# Fitting an antibody to a charged face of folylpolyglutamate synthase

How do you grip a surface where carboxylates and basic side chains sit among leucines and alanines? Covering the greasy parts pushes water away, but any charge buried along the way needs a new partner. That is the problem posed by this site on dihydrofolate synthase / folylpolyglutamate synthase from Bacilli.

Target sequence: MDGAHNPHAIKALLATLQERFADYRKEILFTCIKTKALEDMLDLLGAMPDTELTLTHFDDSRATDENVLEEAAKSRNLSYQGWQDFLEQKLTDKKEEKQTVRIVTGSLYFLSQVRAYLMERKNENGYTKD

Starting antibody Fv: VH: DVKLVESGGGLVKLGGSLKLSCAASGFKFEYNALSWVRQTPEKRLELVATIYAVLDYIYHPDTMKGRFTISRDNAKNTLYLQMSSLKSEDTALYYCARIGIYNPHRIDYWGQGTTLTVSS VL: DVVMTQTPLSLPVSLGDPASISCRSSQSLLDSSGNNSLHWYLQKPGQSPKLLIYKASNRYSGVPDKFSGSGSGTDFTLKISRVEAEDQGVYFCSQGRGYSTTFGGGTKLEIK

Backbone model:
Amino acid sequence: MDGAHNPHAIKALLATLQERFADYRKEILFTCIKTKALEDMLDLLGAMPDTELTLTHFDDSRATDENVLEEAAKSRNLSYQGWQDFLEQKLTDKKEEKQTVRIVTGSLYFLSQVRAYLMERKNENGYTKD
Amino acid sequence: DVKLVESGGGLVKLGGSLKLSCAASGFKFEYNALSWVRQTPEKRLELVATIYAVLDYIYHPDTMKGRFTISRDNAKNTLYLQMSSLKSEDTALYYCARIGIYNPHRIDYWGQGTTLTVSS
Amino acid sequence: DVVMTQTPLSLPVSLGDPASISCRSSQSLLDSSGNNSLHWYLQKPGQSPKLLIYKASNRYSGVPDKFSGSGSGTDFTLKISRVEAEDQGVYFCSQGRGYSTTFGGGTKLEIK
């Protein structure tokens, strides 16, 4: 997970992905807070080869409006999906996607919610196994 | 309006060198991957090289590496192809090509091309 | 490299008739998201190639709906419902998965 939230930070993330995961298929889940730089960040992320970009929305007063992100995805022919549904699909539907790396990025506030969700899910799995 | 204008082609002797240029306008040049694609006299299309956005990562097909160097100057919106050790099979029409930003990559704009002829 | 094989190499067609062009790849072009990295280009006489269909079945902006693409994995088809004089030229398929791009040998469509 990475909190890249402006074009400069996105460039740094892409440099890391190319250095360490050049031969991997990349799957990026992205959302951000309200910003004038949304299009620039999407264009940078989309330029990475062998990469699938999915946009999402998160529940925070600072978050970019869901309609803005959904329209940005539609106009660019990108996937738009609820982030919890995306994570549940990836956590349960993992079938030998060899050499795939998955990145959650775009906002530290978003990452905080994702981390909390994953910790709660881990605790619930412990209960259900017992 | 997207424009890609190639230049620098011409007649070159075997073993010679030539640098092609492609002037770009009408889009955010630094955000697109760019390619050189050649069309042989038999009308076959062959990727020569691709330079990717942001990192300037470079891809050469195995058949092309070692003799050609792709580069870009984002401040001048210009793509280059430095060619050396030219062979007769390098005779072709060389296109500058813009790669659509989002995957899967495809060429969404082609220039007019500049002709390279390699003579003995 | 991924080898792209087009058939036929030459396609004479009567004006107003449908046309169909086949493209086959040596490796699957389908990714885990259900996208095929297969694209079609048309090079009209005296012109540079232009993008026609991307991701196997999506028409590029400004492309008439008489052009349709289909197929998945390794076998793809471009169909033209009614051929007109302006549809003459060479049709190329290509793959664009990952870092490489390779092209089919082309299909020359002519009005007979």
């Amino acid at each position: 997970m990475d909190g890249a939230h402006n074009p400069h930070a996105i460039k740094a993330l892409l440099a890391t992905l190319q250095e360490r995961f050049a031969d991997y298929r990349k799957e990026i889940l992205f959302t951000c807070i309200k910003t004038k730089a949304l299009e620039d960040m999407l264009d940078l992320l989309g330029a990475m080869p062998d990469t699938e970009l999915t946009l999402t929305h998160f529940d925070d007063s600072r978050a970019t409006d869901e309609n803005v992100l959904e329209e940005a995805a539609k106009s660019r022919n990108l996937s738009y999906q609820g982030w919890q549904d995306f994570l549940e699909q990836k956590l349960t539907d993992k079938k030998e996607e060899k050499q795939t790396v998955r990145i959650v990025t775009g906002s530290l506030y978003f990452l905080s919610q994702v981390r909390a969700y994953l910790m709660e899910r881990k605790n619930e799995n412990g209960y259900t196994k017992d | 309006d997207v424009k890609l204008v190639e230049s620098g082609g011409g007649l070159v002797k075997l073993g010679g060198s030539l640098k092609l240029s492609c002037a770009a306008s009408g889009f955010k040049f630094e955000y697109n991957a760019l390619s050189w694609v050649r069309q042989t006299p038999e009308k076959r299309l062959e990727l020569v090289a691709t330079i990717y956005a942001v990192l300037d990562y470079i891809y050469h097909p195995d058949t092309m590496k070692g003799r050609f160097t792709i580069s870009r100057d984002n401040a001048k919106n210009t793509l280059y192809l430095q060619m050396s050790s030219l062979k007769s099979e390098d005779t072709a029409l060389y296109y500058c090509a813009r790669i659509g930003i989002y995957n899967p990559h495809r060429i969404d704009y082609w220039g007019q091309g500049t002709t390279l002829t390699v003579s003995s | 490299d991924v080898v792209m094989t087009q058939t036929p190499l030459s396609l004479p067609v009567s004006l107003g008739d449908p046309a169909s062009i086949s493209c086959r790849s040596s490796q699957s072009l389908l990714d885990s998201s259900g996208n095929n990295s297969l694209h079609w280009y048309l090079q009209k006489p005296g012109q540079s190639p232009k993008l026609l269909i991307y991701k196997a079945s999506n028409r590029y902006s400004g492309v008439p709906d008489k052009f349709s693409g289909s197929g998945s994995g390794t076998d793809f088809t471009l169909k033209i419902s009614r051929v007109e004089a302006e549809d003459q030229g060479v049709y190329f398929c290509s793959q664009g998965r990952g870092y490489s791009t390779t092209f089919g040998g082309g299909t020359k469509l002519e009005i007979k």

The structures are predictions, and every verdict on binding comes from evaluating those models, with nothing measured. H: and L: mark the antibody's heavy and light chains, each numbered sequentially, and unprefixed residues belong to the target. Each candidate is built on the best design so far, the incumbent.

## 1. H:Lys28 to Leu, L:Ser32 to Glu

H:Lys28 in CDR-H1 forms a salt bridge with Asp40, and L:Ser32 in CDR-L1 hydrogen-bonds to Glu27. With these substitutions, the binder is predicted to hold the target less firmly.

No reliable pose emerges. Removing a charge pair and putting one acid beside another could each be responsible.

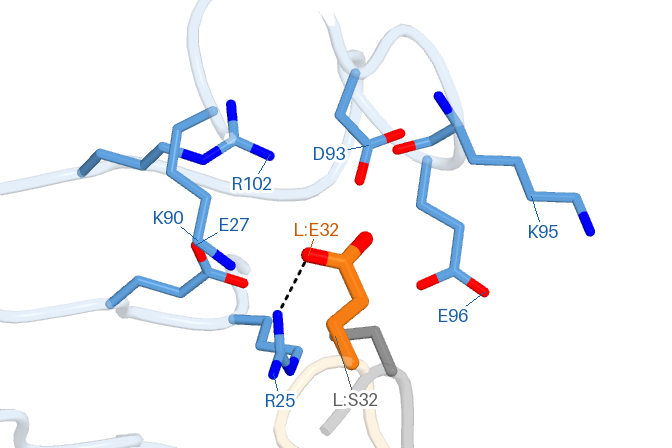
L:Ser32 to Glu near Arg25 and Glu27, with the old side chain gray, the new one orange and the target blue. The close-ups each come from a single predicted structure, whose polar contacts are dashed; the description keeps to bonds found in a majority of the models.

## 2. H:Tyr102 to Lys, L:Ser32 to Gly

H:Tyr102 in CDR-H3 lies against Leu42, Gly46, Arg76 and Leu78, hydrogen-bonding to Asp43, Arg76 and nearby backbone. L:Ser32 bonds to Glu27. The takeaway: predicted binding deteriorates.

The model cannot place this candidate convincingly. Lysine probably makes a poor substitute for a ring between leucines and an arginine, though the serine's hydroxyl is gone too.

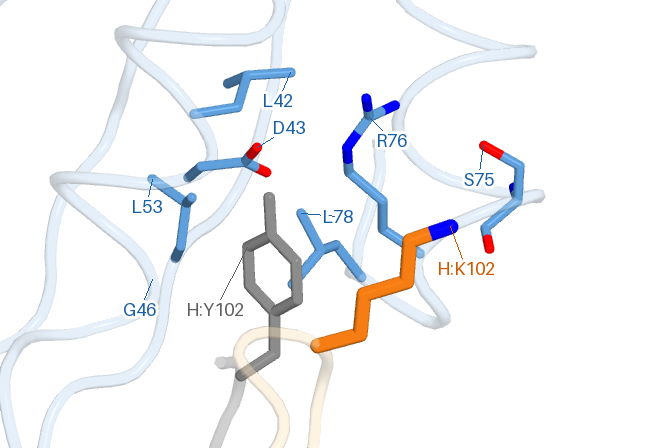
H:Tyr102 to Lys, laid onto the incumbent's pose near Leu42, Arg76 and Leu78.

## 3. L:Ser32 to Ile, L:Gly98 to Arg

L:Ser32 bonds to Glu27, while L:Gly98 in CDR-L3 only grazes Pro49 and Asp50. Think of this pair as a predicted downgrade to binding.

The docking is uncertain. Isoleucine cannot replace the hydrogen bond, and arginine may crowd the loop.

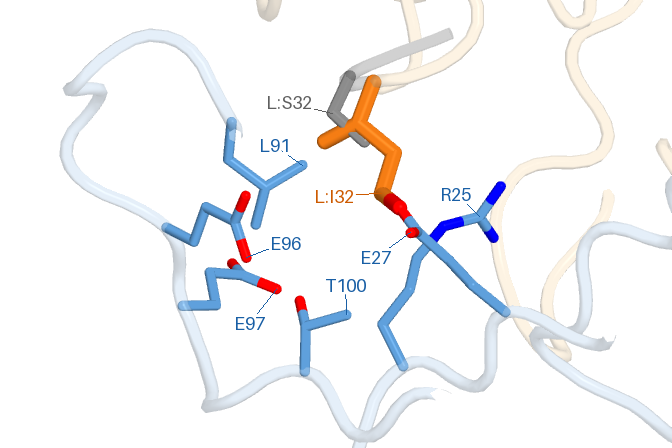
L:Ser32 to Ile near Arg25 and Glu27.

## 4. H:Lys28 to Ala

This substitution trims away the lysine that pairs with Asp40. Predicted affinity for the target: worsened.

No dependable pose remains. Since nothing else changes, the lysine itself matters, most likely for its charge, which leucine also lacks.

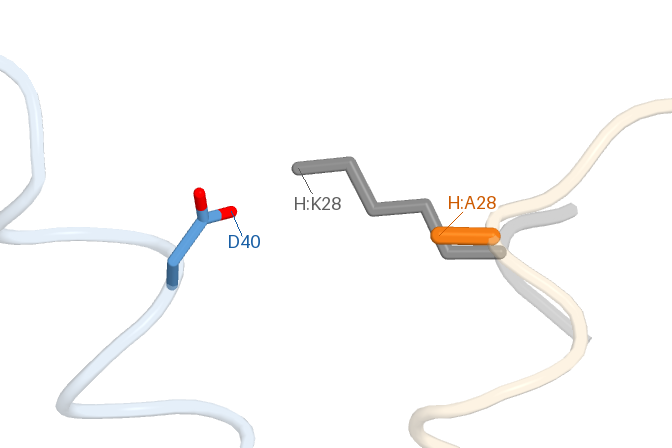
H:Lys28 to Ala beside Asp40.

## 5. H:Tyr52 to Asp, H:Val54 to Gln

In CDR-H2, H:Tyr52 rests on Pro49 and H:Val54 touches Lys11, Leu14 and Leu44. So, candidate versus incumbent: the candidate is expected to bind more weakly.

Its placement is unresolved. Both substitutions bring polar groups to a largely nonpolar patch, plausibly shedding water for little return.

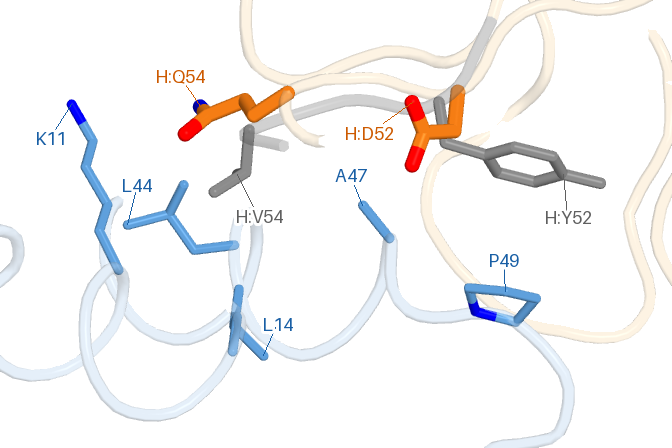
H:Tyr52 to Asp and H:Val54 to Gln near Leu14, Leu44 and Pro49.

## 6. H:Tyr102 to Asn, L:Tyr99 to Phe

H:Tyr102 sits by Leu42 and Leu78. L:Tyr99 in CDR-L3 hydrogen-bonds to Gln18 and leans on Pro49. The computed classification is affinity-reducing.

Without a trustworthy pose, we cannot say whether the missing heavy-chain ring or the missing light-chain hydroxyl costs more.

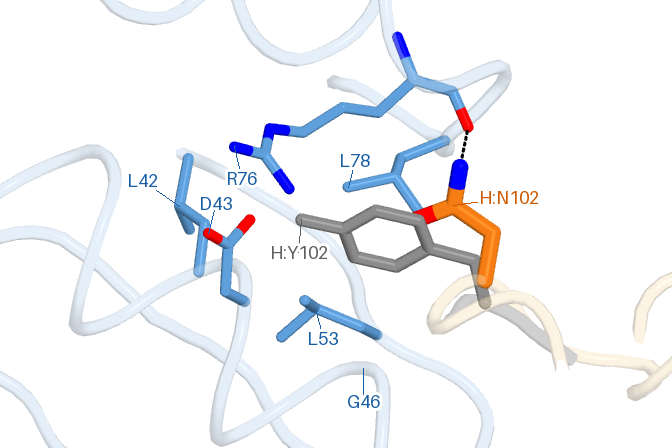
H:Tyr102 to Asn near Leu42, Asp43 and Arg76.

## 7. H:Tyr31 to Lys, L:Gly98 to Tyr

H:Tyr31 in CDR-H1 covers Asp40, Asp43 and Leu44, and L:Gly98 brushes Pro49 and Asp50. With this pair, the modelled binder holds the target less firmly.

No clear binding mode appears. Lysine might seem suited to the aspartates, but any benefit could be masked by bulk at L:98, as suspected for arginine.

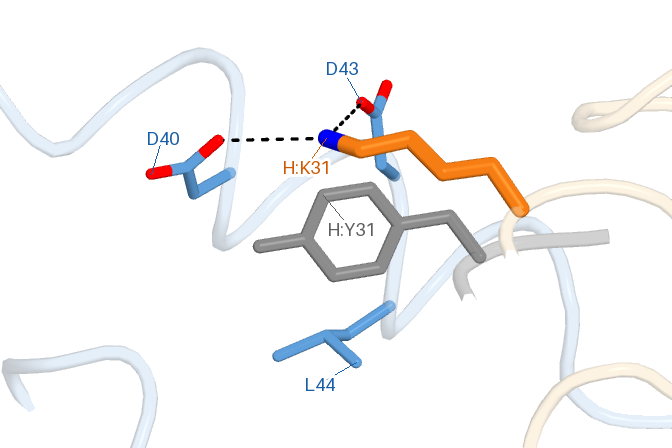
H:Tyr31 to Lys near Asp40, Asp43 and Leu44.

## 8. H:Val54 to Thr, H:Tyr102 to Glu

H:Val54 meets Lys11, Leu14 and Leu44, while H:Tyr102 spans Leu42 to Arg76. Here the takeaway is that computed binding deteriorates.

The complex is poorly defined. Glutamate could pair with Arg76 but would also approach Asp43, and threonine makes a greasy contact more polar.

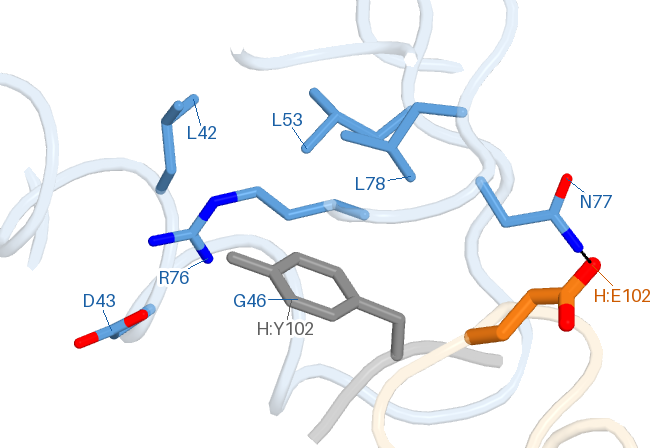
H:Tyr102 to Glu near Asp43, Arg76 and Leu78.

## 9. H:Tyr102 to Glu, L:Tyr99 to Trp

The same H:Tyr102 substitution now accompanies a larger ring at L:Tyr99, the partner of Gln18 and Pro49. Count this as a downgrade to predicted binding.

Again the pose is unreliable. Glutamate is the common suspect in these two candidates, though neither tests it alone.

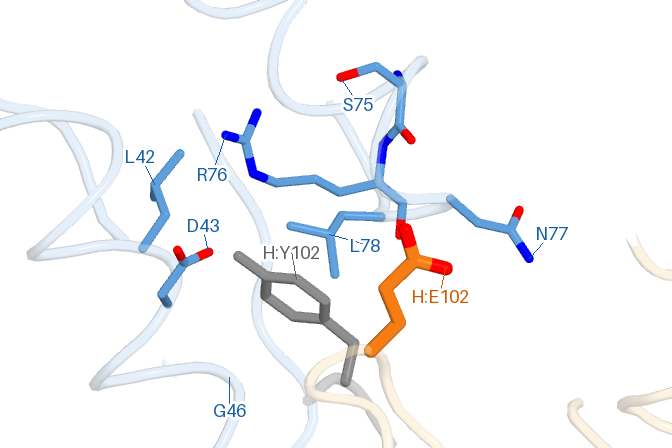
H:Tyr102 to Glu, laid onto the incumbent's pose near Leu42, Asp43 and Arg76.

## 10. H:Ile101 to Leu

H:Ile101 in CDR-H3 contacts Asp43, Gly46 and Ala47, with a backbone hydrogen bond to Ala47. Predicted affinity for the target: improved. This candidate becomes the incumbent.

Leucine keeps the same neighbors but loses that bond. H:Tyr102 trades its bonds to Asp43 for a backbone bond with Gly46, H:Lys28 gains a salt bridge with Asp43, and H:Asn103 reaches Asp50. Moving the side-chain branch away from the backbone may let the loop settle better against the helix.

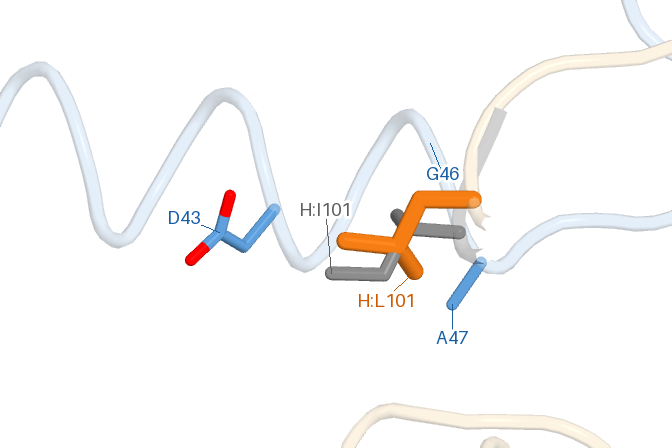
H:Ile101 to Leu against Asp43, Gly46 and Ala47.

## 11. H:Tyr102 to Ile, L:Tyr99 to Asn

H:Tyr102 now also touches Leu53. L:Tyr99 rests on Pro49 and bonds to Gln18 and the Ala22 backbone. Against the incumbent, this candidate is predicted to bind far more weakly.

The model finds no convincing arrangement. Both rings are gone, and the smaller replacements probably cannot span the same surfaces.

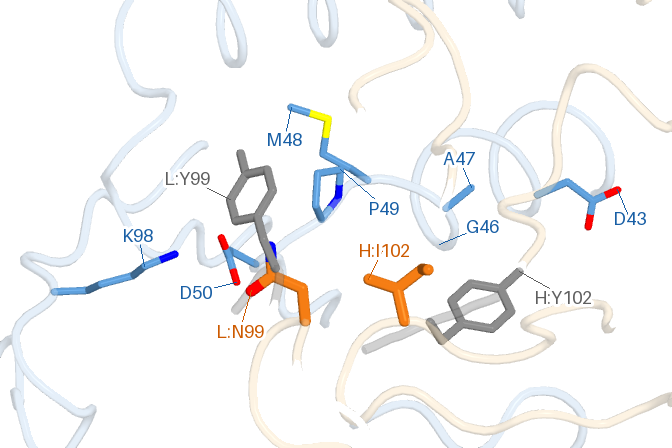
H:Tyr102 to Ile and L:Tyr99 to Asn, with Asp43, Gly46 and Pro49.

## 12. H:Tyr57 to Phe, H:Tyr102 to Phe

H:Tyr57 in CDR-H2 lies against Gln18. H:Tyr102 hydrogen-bonds to Arg76 and the backbones of Leu42 and Gly46. The pair is classed as roughly affinity-neutral in the predictions, and the incumbent stays.

Both rings keep their packing. H:Phe102 retains the Gly46 backbone bond but loses those to Leu42 and Arg76, suggesting that the ring matters more than its hydroxyl.

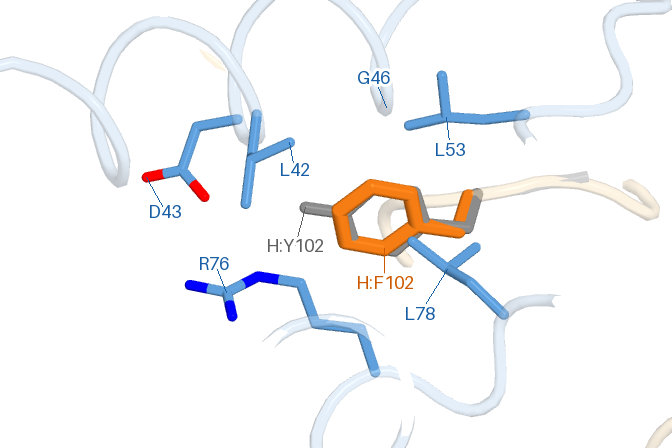
H:Tyr102 to Phe among Leu42, Leu53, Arg76 and Leu78.

## 13. H:Leu101 to Tyr, H:Tyr102 to Trp

H:Leu101 sits against Asp43, Gly46 and Ala47, next to H:Tyr102 and its leucine-lined niche. With these substitutions, the binder is predicted to hold the target much less firmly.

No credible pose survives. Enlarging adjacent residues may overfill the space along the helix.

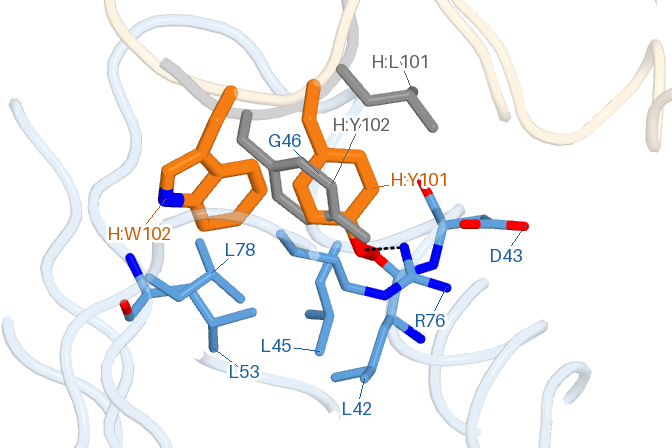
H:Leu101 to Tyr and H:Tyr102 to Trp near Leu42, Gly46 and Leu78.

## 14. H:Asn103 to Phe, L:Arg97 to Lys

H:Asn103 in CDR-H3 bonds to the backbones of Met48, Asp50 and Thr51. In the incumbent, L:Arg97 in CDR-L3 forms a salt bridge with Glu97. The takeaway: predicted binding improves, and both substitutions carry forward.

H:Phe103 lies on Asp50 and Thr51, L:Lys97 has no consistent partner, and H:Val54 picks up Met48. Greater surface burial may offset the lost polar bonds, but the contacts do not clearly explain the gain.

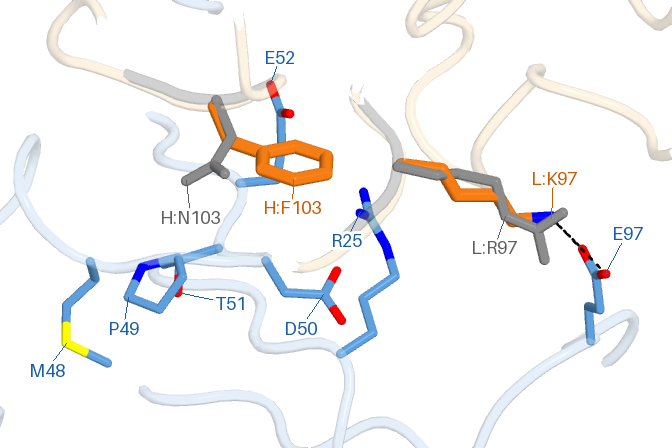
H:Asn103 to Phe and L:Arg97 to Lys, with Asp50, Thr51 and Glu97.

## 15. H:Tyr31 to Leu, L:Asp31 to Arg

H:Tyr31 touches Asp43 and Leu44. L:Asp31 in CDR-L1 pairs with Arg25 but sits close to the like-charged Glu52. Think of this as a large upgrade to predicted binding, and the new incumbent.

L:Arg31 forms salt bridges with Asp50 and Glu52, despite neighboring Arg25, while H:Leu31 keeps only Asp43. H:Val54 gains Gln18, H:Tyr57 gains Ala22 and H:Phe103 gains Glu52. Losses include the H:Lys28 bridge to Asp40 and H:Leu101's contact with Asp43. The charge reversal plausibly suits this acidic patch, although its contribution cannot be separated from the leucine's.

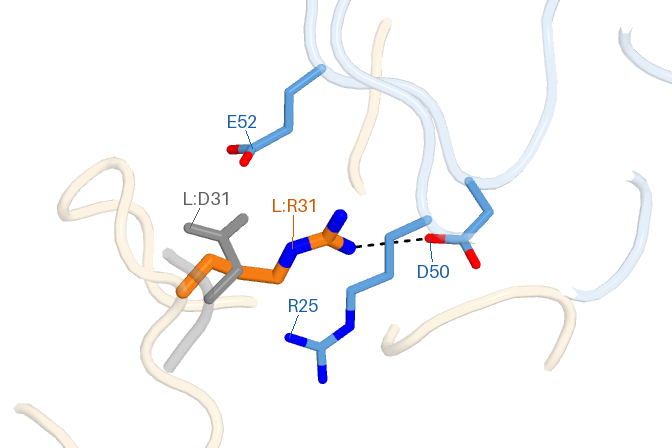
L:Asp31 to Arg among Arg25, Asp50 and Glu52.

## What this target wants

The best design overall is candidate 15, confidently modelled and predicted to bind far better than the start. It carries H:Tyr31 to Leu, H:Ile101 to Leu, H:Asn103 to Phe, L:Asp31 to Arg and L:Arg97 to Lys.

Final sequence: VH: DVKLVESGGGLVKLGGSLKLSCAASGFKFELNALSWVRQTPEKRLELVATIYAVLDYIYHPDTMKGRFTISRDNAKNTLYLQMSSLKSEDTALYYCARIGLYFPHRIDYWGQGTTLTVSS VL: DVVMTQTPLSLPVSLGDPASISCRSSQSLLRSSGNNSLHWYLQKPGQSPKLLIYKASNRYSGVPDKFSGSGSGTDFTLKISRVEAEDQGVYFCSQGKGYSTTFGGGTKLEIK

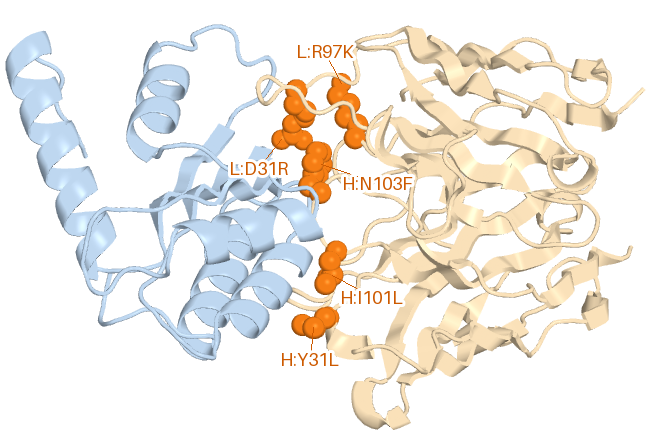
The final complex, with the target pale blue, the binder pale orange and side chains that differ from the start as orange spheres.

The predictions favor a nonpolar center in CDR-H3: leucine at H:101 against Gly46 and Ala47, and tyrosine or phenylalanine at H:102 among Leu42, Leu53 and Leu78. On the flanks they favor positive charge, with H:Lys28 facing Asp43 and L:Arg31 facing Asp50 and Glu52. H:Tyr52, H:Val54 and L:Tyr99 supply further packing around Gln18, Met48 and Pro49, while H:Leu31 and H:Phe103 fit as parts of successful pairs.

They disfavor removing the lysine at H:28. More tentatively, since these substitutions come only in pairs, they argue against non-aromatic residues at H:102, oversized rings at H:101 and H:102, polar replacements at H:52 and H:54, bulk at L:98, and replacing L:Ser32 or L:Tyr99.